# Side-chain recognition in a nanobody designed against an ABM domain-containing protein

The starting design was a 118-residue nanobody set against the helices and loops of an ABM domain-containing protein from Actinomycetota. All structures and binding outcomes described here were computed, and none was measured.

Target sequence: MMATQVVRHFSSAVDPSDVDRVRRLFLEDVRPAFAGLPGCLGIELLINVTSNAGGLVDGMAMSRWESREAMDDALASRGVQEALVRITQFLRQEPVTRTFEVTA

Starting nanobody: EVQLQESGGGLVQAGGSLRLSCAASGSIFSIYNMGWYRQAPGKQREVVAVILKDGTPIYVDSVKGRFTISRDNAKNTVYLQMNSLKPEDTAVYYCNVLDGFDFRAYEWGKGTLVTVSS

Computed backbone of the complex, before any changes:
Amino acid sequence: MMATQVVRHFSSAVDPSDVDRVRRLFLEDVRPAFAGLPGCLGIELLINVTSNAGGLVDGMAMSRWESREAMDDALASRGVQEALVRITQFLRQEPVTRTFEVTA
Amino acid sequence: EVQLQESGGGLVQAGGSLRLSCAASGSIFSIYNMGWYRQAPGKQREVVAVILKDGTPIYVDSVKGRFTISRDNAKNTVYLQMNSLKPEDTAVYYCNVLDGFDFRAYEWGKGTLVTVSS
């Protein structure tokens, strides 16, 4: 029986001046930390292009997983936790996380 | 259900030390990564240190070398030893799972206030 795939959203906002640094941290630290993990189907960094709230840039890390269990194990790993600690130092909002089942 | 209770805060002069404790009640403590967080007045809550379930500590740069996180799984307790305290360390300190993993939904506790006077 195949496990249900899940998608995780990790949303927050950063100063506009930090966007390039955050993007580099994502490419150099976050993506490699995720890419080697069992059940990881990918992770992307998204920037909100429709919001013009002054002062901050909204963004989201979106990851996809073969199962909820694979995601939970991966998020507990040292590599992911180290990447999260580095990224959280740039966040200007408390992050919001959501996990969705892929049903269609 | 798991409940988290922070303690050990207080008023201390710059350069001083405090040891914070986070007692967990309820089910399995040892299967989660745990973190200490802090929130200064008018600022967002931020991670300070994380301790992985295997005991590996991870620190933000501003506290590295001054703070030590540890855990005692037999007592379901996480500690934060804070040395060389600075006024900018003044905040309410909270413990929780890192990033609020939702397979065990944990509400934030009341926290413990640390005030560092200059």

Numbering runs sequentially along each chain, without an antibody scheme. The binder's CDR2 residues Leu52, Thr56 and Ile58 lay along the target's helical stretch from Arg78 to Val85. In CDR3, Leu98 touched target Gln81, Phe101 met target Leu75 and Ala76, and Phe103 met target Asp72. CDR1 Asn33 hydrogen-bonded to the backbone of target Ala76, while framework Gln44 held the target's Arg92–Glu94 loop. Each step swapped binder residues in the parent sequence, meaning the best design up to that point.

Step 1. V50K and F103S replaced a CDR2 valine that grazed target Gln81 and Val85, and the CDR3 ring on target Asp72. According to the model, the pair likely had little effect on binding, and the parent stayed. Lys50 hydrogen-bonded to target Gln81, while Ser103 only brushed target Thr97; gains and losses may have cancelled.

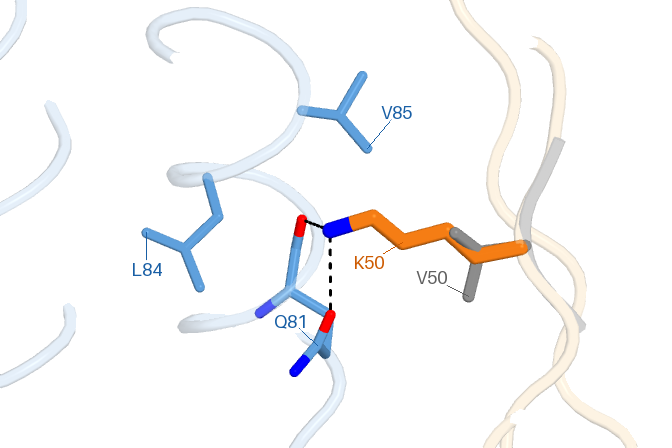
V50K beside target Gln81, Leu84 and Val85, with the old side chain gray, the new one orange and target residues blue. These views use one predicted model apiece and draw its polar contacts as dashes; the text follows the consensus of the predictions, so the two can differ.

Step 2. I58Q and F101I altered the CDR2 contact with target Gln81, Glu82 and Val85, and the CDR3 contact with target Leu75 and Ala76. The variant was a weaker predicted binder and was dropped. No reliable pose emerged, and either swap could have been responsible.

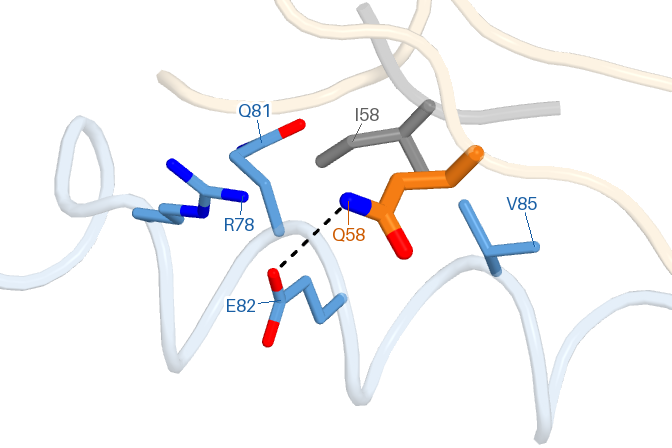
I58Q with target Arg78, Gln81, Glu82 and Val85.

Step 3. L98N and F101Y changed the CDR3 residues resting on target Gln81 and on target Leu75 and Ala76, respectively. Predicted affinity held roughly steady, so the parent remained. The pose shifted: Asn98 lost contact, while Tyr101 kept target Leu75 and hydrogen-bonded through its backbone to target Arg8. The rearrangement apparently offset the lost packing.

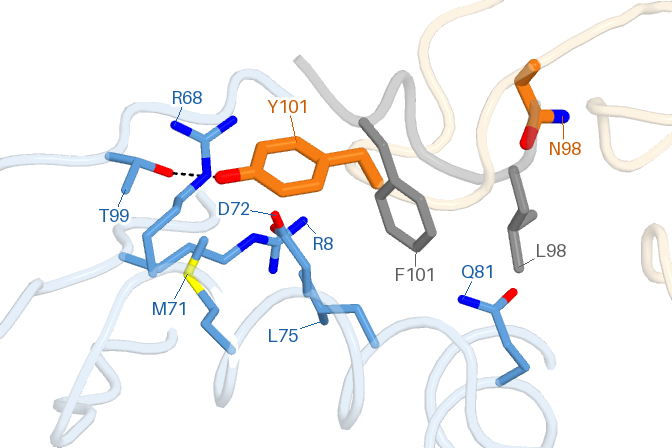
F101Y and L98N among target residues including Arg8, Leu75 and Gln81.

Step 4. R104N replaced a CDR3 arginine with no steady target contact. Against the parent, it likely won on binding, and it was carried forward. Asn104 merely grazed target Val96, but framework Arg45 gained a salt bridge to target Glu94, and Asp61 reached target Gln89. The smaller, neutral side chain may have let the surrounding interface settle.

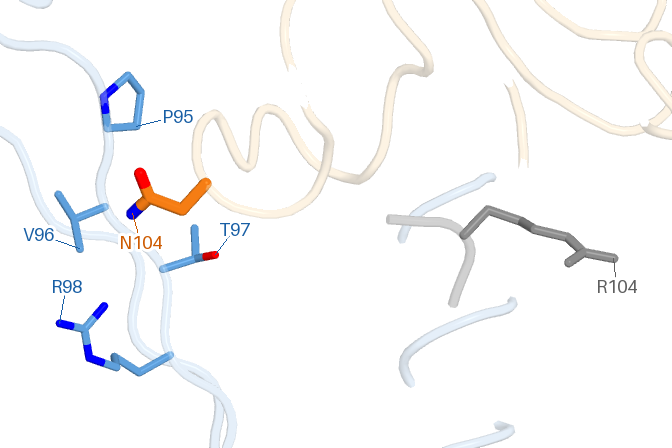
R104N near target Pro95 to Arg98, with the old binder laid onto the new pose.

Step 5. I58V shortened the CDR2 side chain lying on target Gln81, Glu82 and Val85. Modelled recognition was poorer than in the parent, which was kept. Val58 no longer reached target Gln81, and binder Asp61 lost target Gln89. Isoleucine's extra carbon seemed necessary to span this part of the helix.

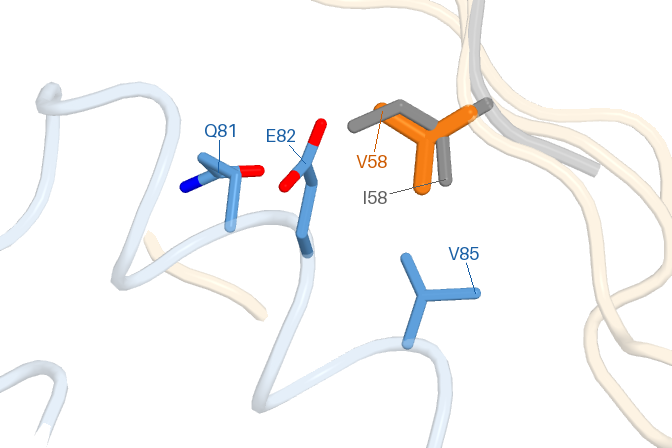
I58V against target Gln81, Glu82 and Val85.

Step 6. L52R and F103A replaced the CDR2 leucine on target Arg78 and Gln81, and the CDR3 ring, by now on target Glu94 and Pro95. The variant was expected to bind far more weakly and was discarded. Its placement was uncertain. Repulsion from target Arg78 and loss of the ring's packing were both plausible causes.

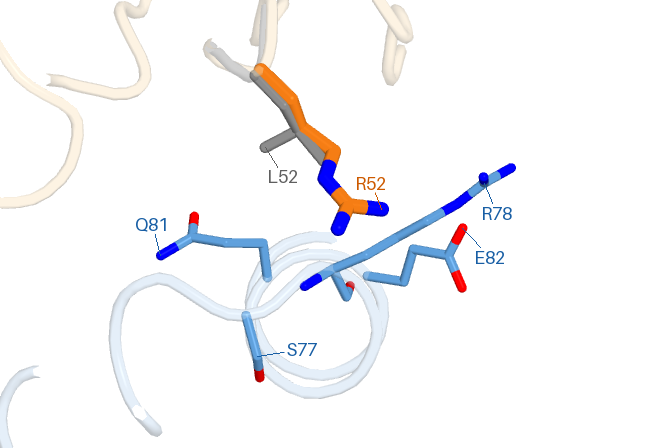
L52R near target Arg78 and Gln81, with the variant laid onto the earlier pose.

Step 7. N104L exchanged the CDR3 asparagine that grazed target Val96. By the model's account, this likely diminished binding, and asparagine stayed. Leu104 found no steady partner, and binder Arg45 lost its salt bridge to target Glu94. Since arginine had also fared worse than asparagine, the site appeared to prefer a small polar group.

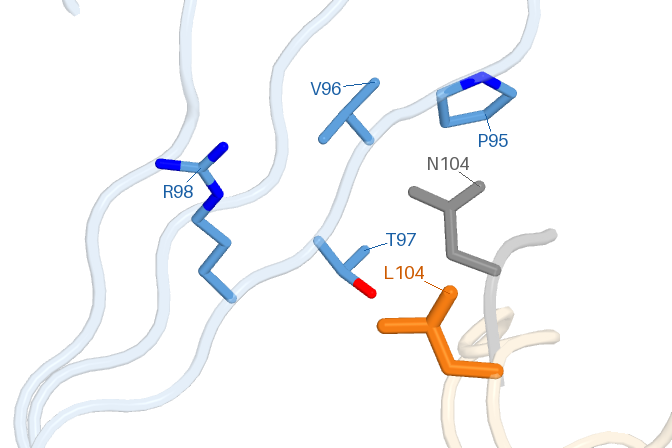
N104L beside target Pro95, Val96, Thr97 and Arg98.

Step 8. F29L and L98E changed a CDR1 residue without steady target contact and the CDR3 leucine on target Gln81. The variant was a far stronger predicted binder and became the parent. Leu29 remained off the interface, while Glu98 kept the packing and added a hydrogen bond to target Gln81. A carboxylate suits a glutamine amide, but neither swap was tested alone, so the credit could not be assigned.

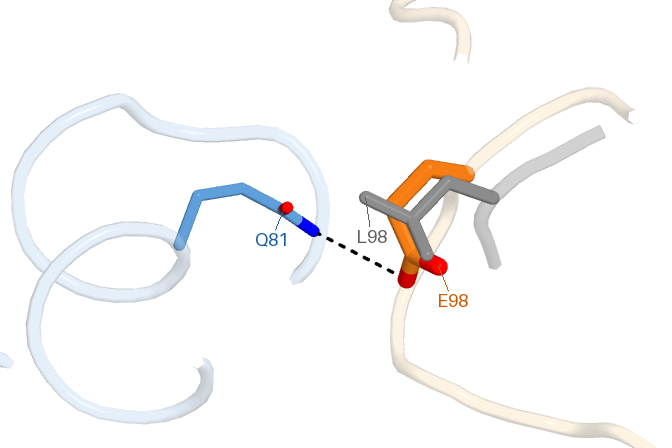
L98E with target Gln81.

Step 9. L52P replaced the CDR2 leucine packed against target Arg78 and Gln81. Predicted affinity went down sharply, and the swap was dropped. The model could not place the binder with confidence. Proline, short and lacking a backbone NH, may have both removed packing and distorted the loop.

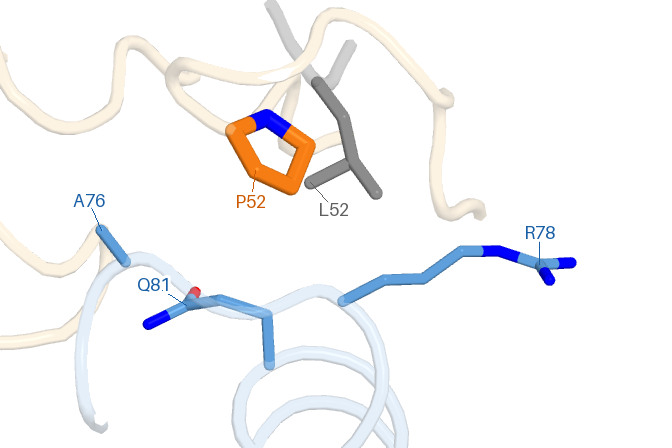
L52P near target Ala76, Arg78 and Gln81.

Step 10. F101H altered the CDR3 ring, which by this stage sat among target Phe10, Leu84, Val85 and Thr88. It likely lost to the parent on binding by a wide margin and was set aside. No dependable pose was found. A smaller, polar imidazole was probably a poor match for this largely hydrophobic patch.

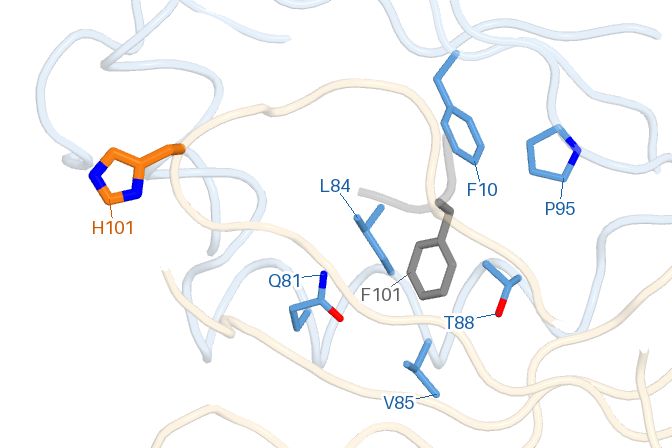
F101H among target Phe10, Leu84, Val85 and Thr88, with the variant laid onto the earlier pose.

Step 11. Y59K replaced a CDR2 tyrosine that only skimmed target Val85. Computed recognition was much poorer than in the parent, so tyrosine was retained. The pose became uncertain, which so slight a contact did not explain; the ring may have supported the nanobody's own structure.

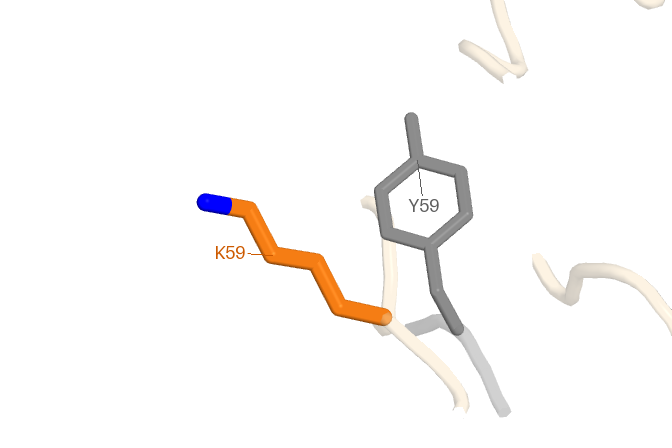
Y59K, with the variant laid onto the earlier pose and no target residue close enough to draw.

Step 12. E98P and G100N changed two CDR3 residues, the glutamate hydrogen-bonded to target Gln81 and the glycine whose backbone bonded to target Arg8. The variant was predicted to show far weaker binding and was not kept. Both bonds disappeared, although binder Asp99 gained a salt bridge to target Arg8. Adding proline and removing glycine may each have restricted the loop's shape.

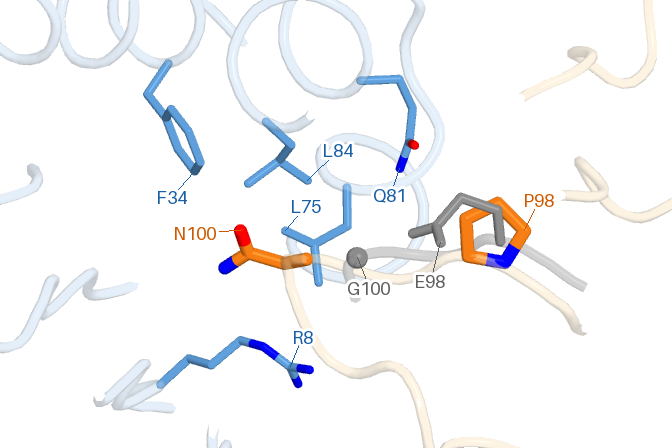
G100N and E98P with target residues including Arg8, Leu75 and Gln81.

Step 13. E98N and F103T altered the CDR3 contacts with target Gln81 and with target Glu94 and Pro95. The model indicated that the pair likely diminished binding greatly, and the parent stood. Asn98 still hydrogen-bonded to target Gln81 but no longer packed on it, Thr103 lost contact, and binder Asp99 came close to target Asp72. Lost packing and like-charge repulsion could both have contributed.

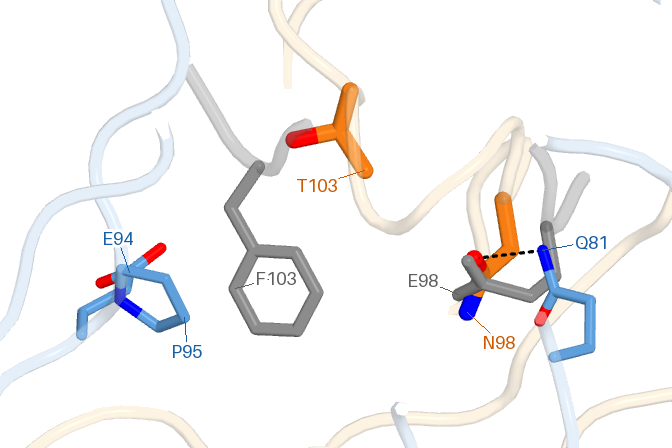
E98N and F103T with target Gln81, Glu94 and Pro95.

Step 14. D99N neutralized a CDR3 aspartate that lightly touched target Leu75. The variant was a stronger predicted binder and became the parent. Asn99 only brushed target Arg8 and Leu75, but binder Asp102 gained a salt bridge to Arg8, and Asn104 packed on target Val96. Removing one charge perhaps let the other pair with the arginine. Binder Glu98 lost its bond and packing with target Gln81, suggesting that these were dispensable here.

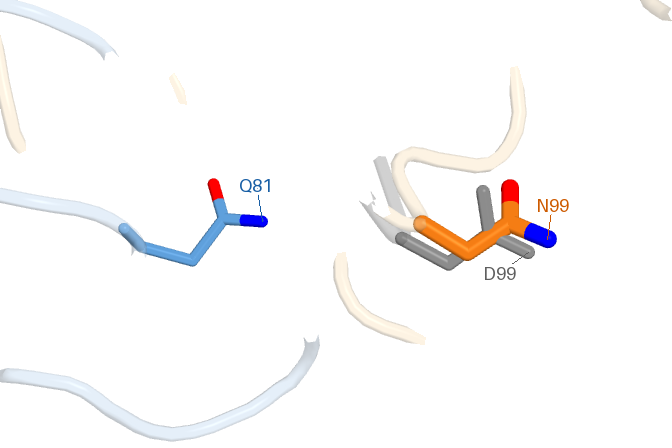
D99N with target Gln81.

Step 15. L52F and F103Y enlarged the CDR2 residue on target Arg78 and Gln81, and the CDR3 ring on target Glu94 and Pro95. Predicted affinity went down, and neither swap was kept. Both residues retained their partners, and Phe52 added target Ser77, so the contacts did not account for the decline.

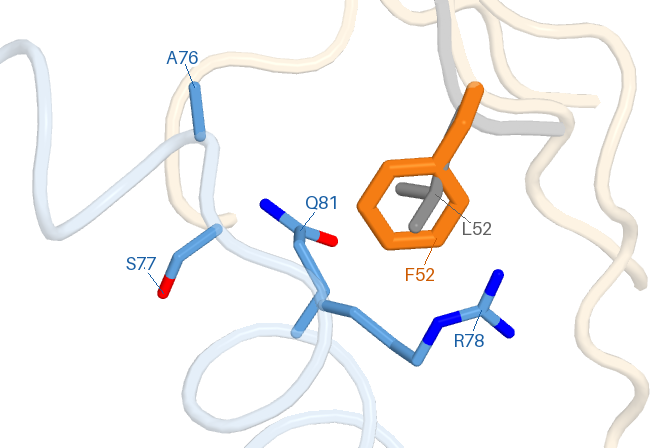
L52F beside target Ala76, Ser77, Arg78 and Gln81.

Step 16. V50Y and F101I replaced the CDR2 valine near target Gln81 and Val85, and the CDR3 ring in the patch around target Phe10. The pair likely lost heavily on binding, leaving the parent unchanged. No convincing pose resulted. Tyrosine may have crowded the helix, or isoleucine may have filled the patch poorly.

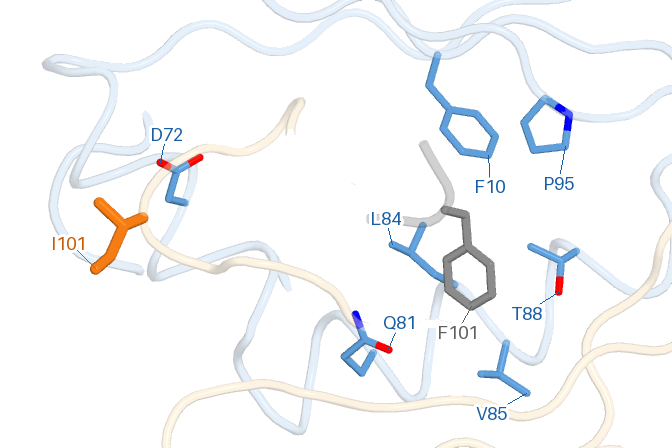
F101I near target Phe10, Leu84, Val85 and Thr88, with the variant laid onto the earlier pose.

Step 17. D102L replaced the CDR3 aspartate that formed a salt bridge with target Arg8 and hydrogen-bonded to target Thr97. Modelled recognition was far poorer, and aspartate stayed. Leu102 lay instead on target Leu84 and Val85, while binder Gly100 and Arg45 lost their backbone bonds to the target. The carboxylate probably held the loop in register, a role that hydrophobic packing could not fill.

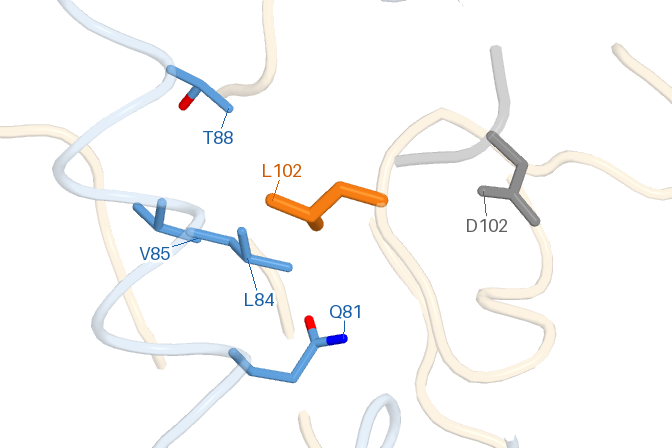
D102L near target Gln81, Leu84, Val85 and Thr88, with the old binder laid onto the new pose.

Step 18. E98Y and F101I changed the CDR3 glutamate, now only grazing target Gln81, and the ring on target Phe10, Leu84, Val85 and Thr88. The variant was expected to bind much more weakly and was discarded. Tyr98 hydrogen-bonded to target Gln81, but the pose shifted, Ile101 moved to target Asp72, and binder Asn33 and Gln44 lost hydrogen bonds. Vacating the hydrophobic patch was a plausible cause, although F101I was never tested alone.

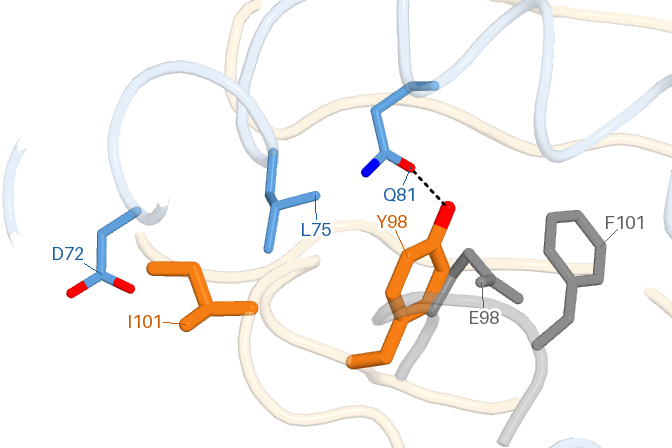
F101I and E98Y with target Asp72, Leu75 and Gln81, with the old binder laid onto the new pose.

The best design overall came from step 14 and carried F29L, L98E, D99N and R104N. It was predicted to bind far better than the starting design, with a confidently modelled interface.

Final nanobody: EVQLQESGGGLVQAGGSLRLSCAASGSILSIYNMGWYRQAPGKQREVVAVILKDGTPIYVDSVKGRFTISRDNAKNTVYLQMNSLKPEDTAVYYCNVENGFDFNAYEWGKGTLVTVSS

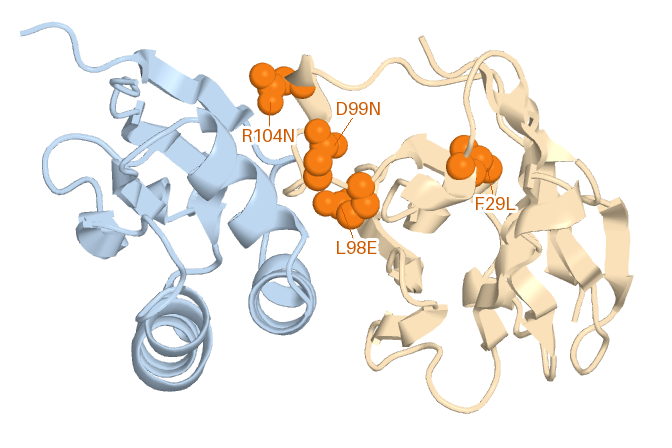
The final complex, with the target pale blue, the binder pale orange and side chains that differ from the start as orange spheres.

The predictions favored a CDR3 that combined hydrophobic and polar anchors. Binder Phe101 filled the patch of target Phe10, Leu84, Val85 and Thr88, and Phe103 covered target Glu94 and Pro95. Asp102 supplied a carboxylate for target Arg8 and Thr97, with Gly100 bonding to Arg8 through its backbone. Small neutral amides suited binder positions 99 and 104, the latter hydrogen-bonding to target Thr97. Leu29 and Glu98 were favored as a pair, though their roles remained unresolved.

Along the target's helix, the predictions favored aliphatic Leu52 and Ile58 in the binder, with Tyr59 left intact. Binder Asn33 held target Ala76, while framework Gln44 and Arg45 held the loop around target Glu94. The changes to avoid were proline at binder position 52, a shorter side chain at 58, lysine at 59, histidine at 101, and leucine at 102 or 104. Isoleucine at 101 also fared poorly, though always alongside another swap.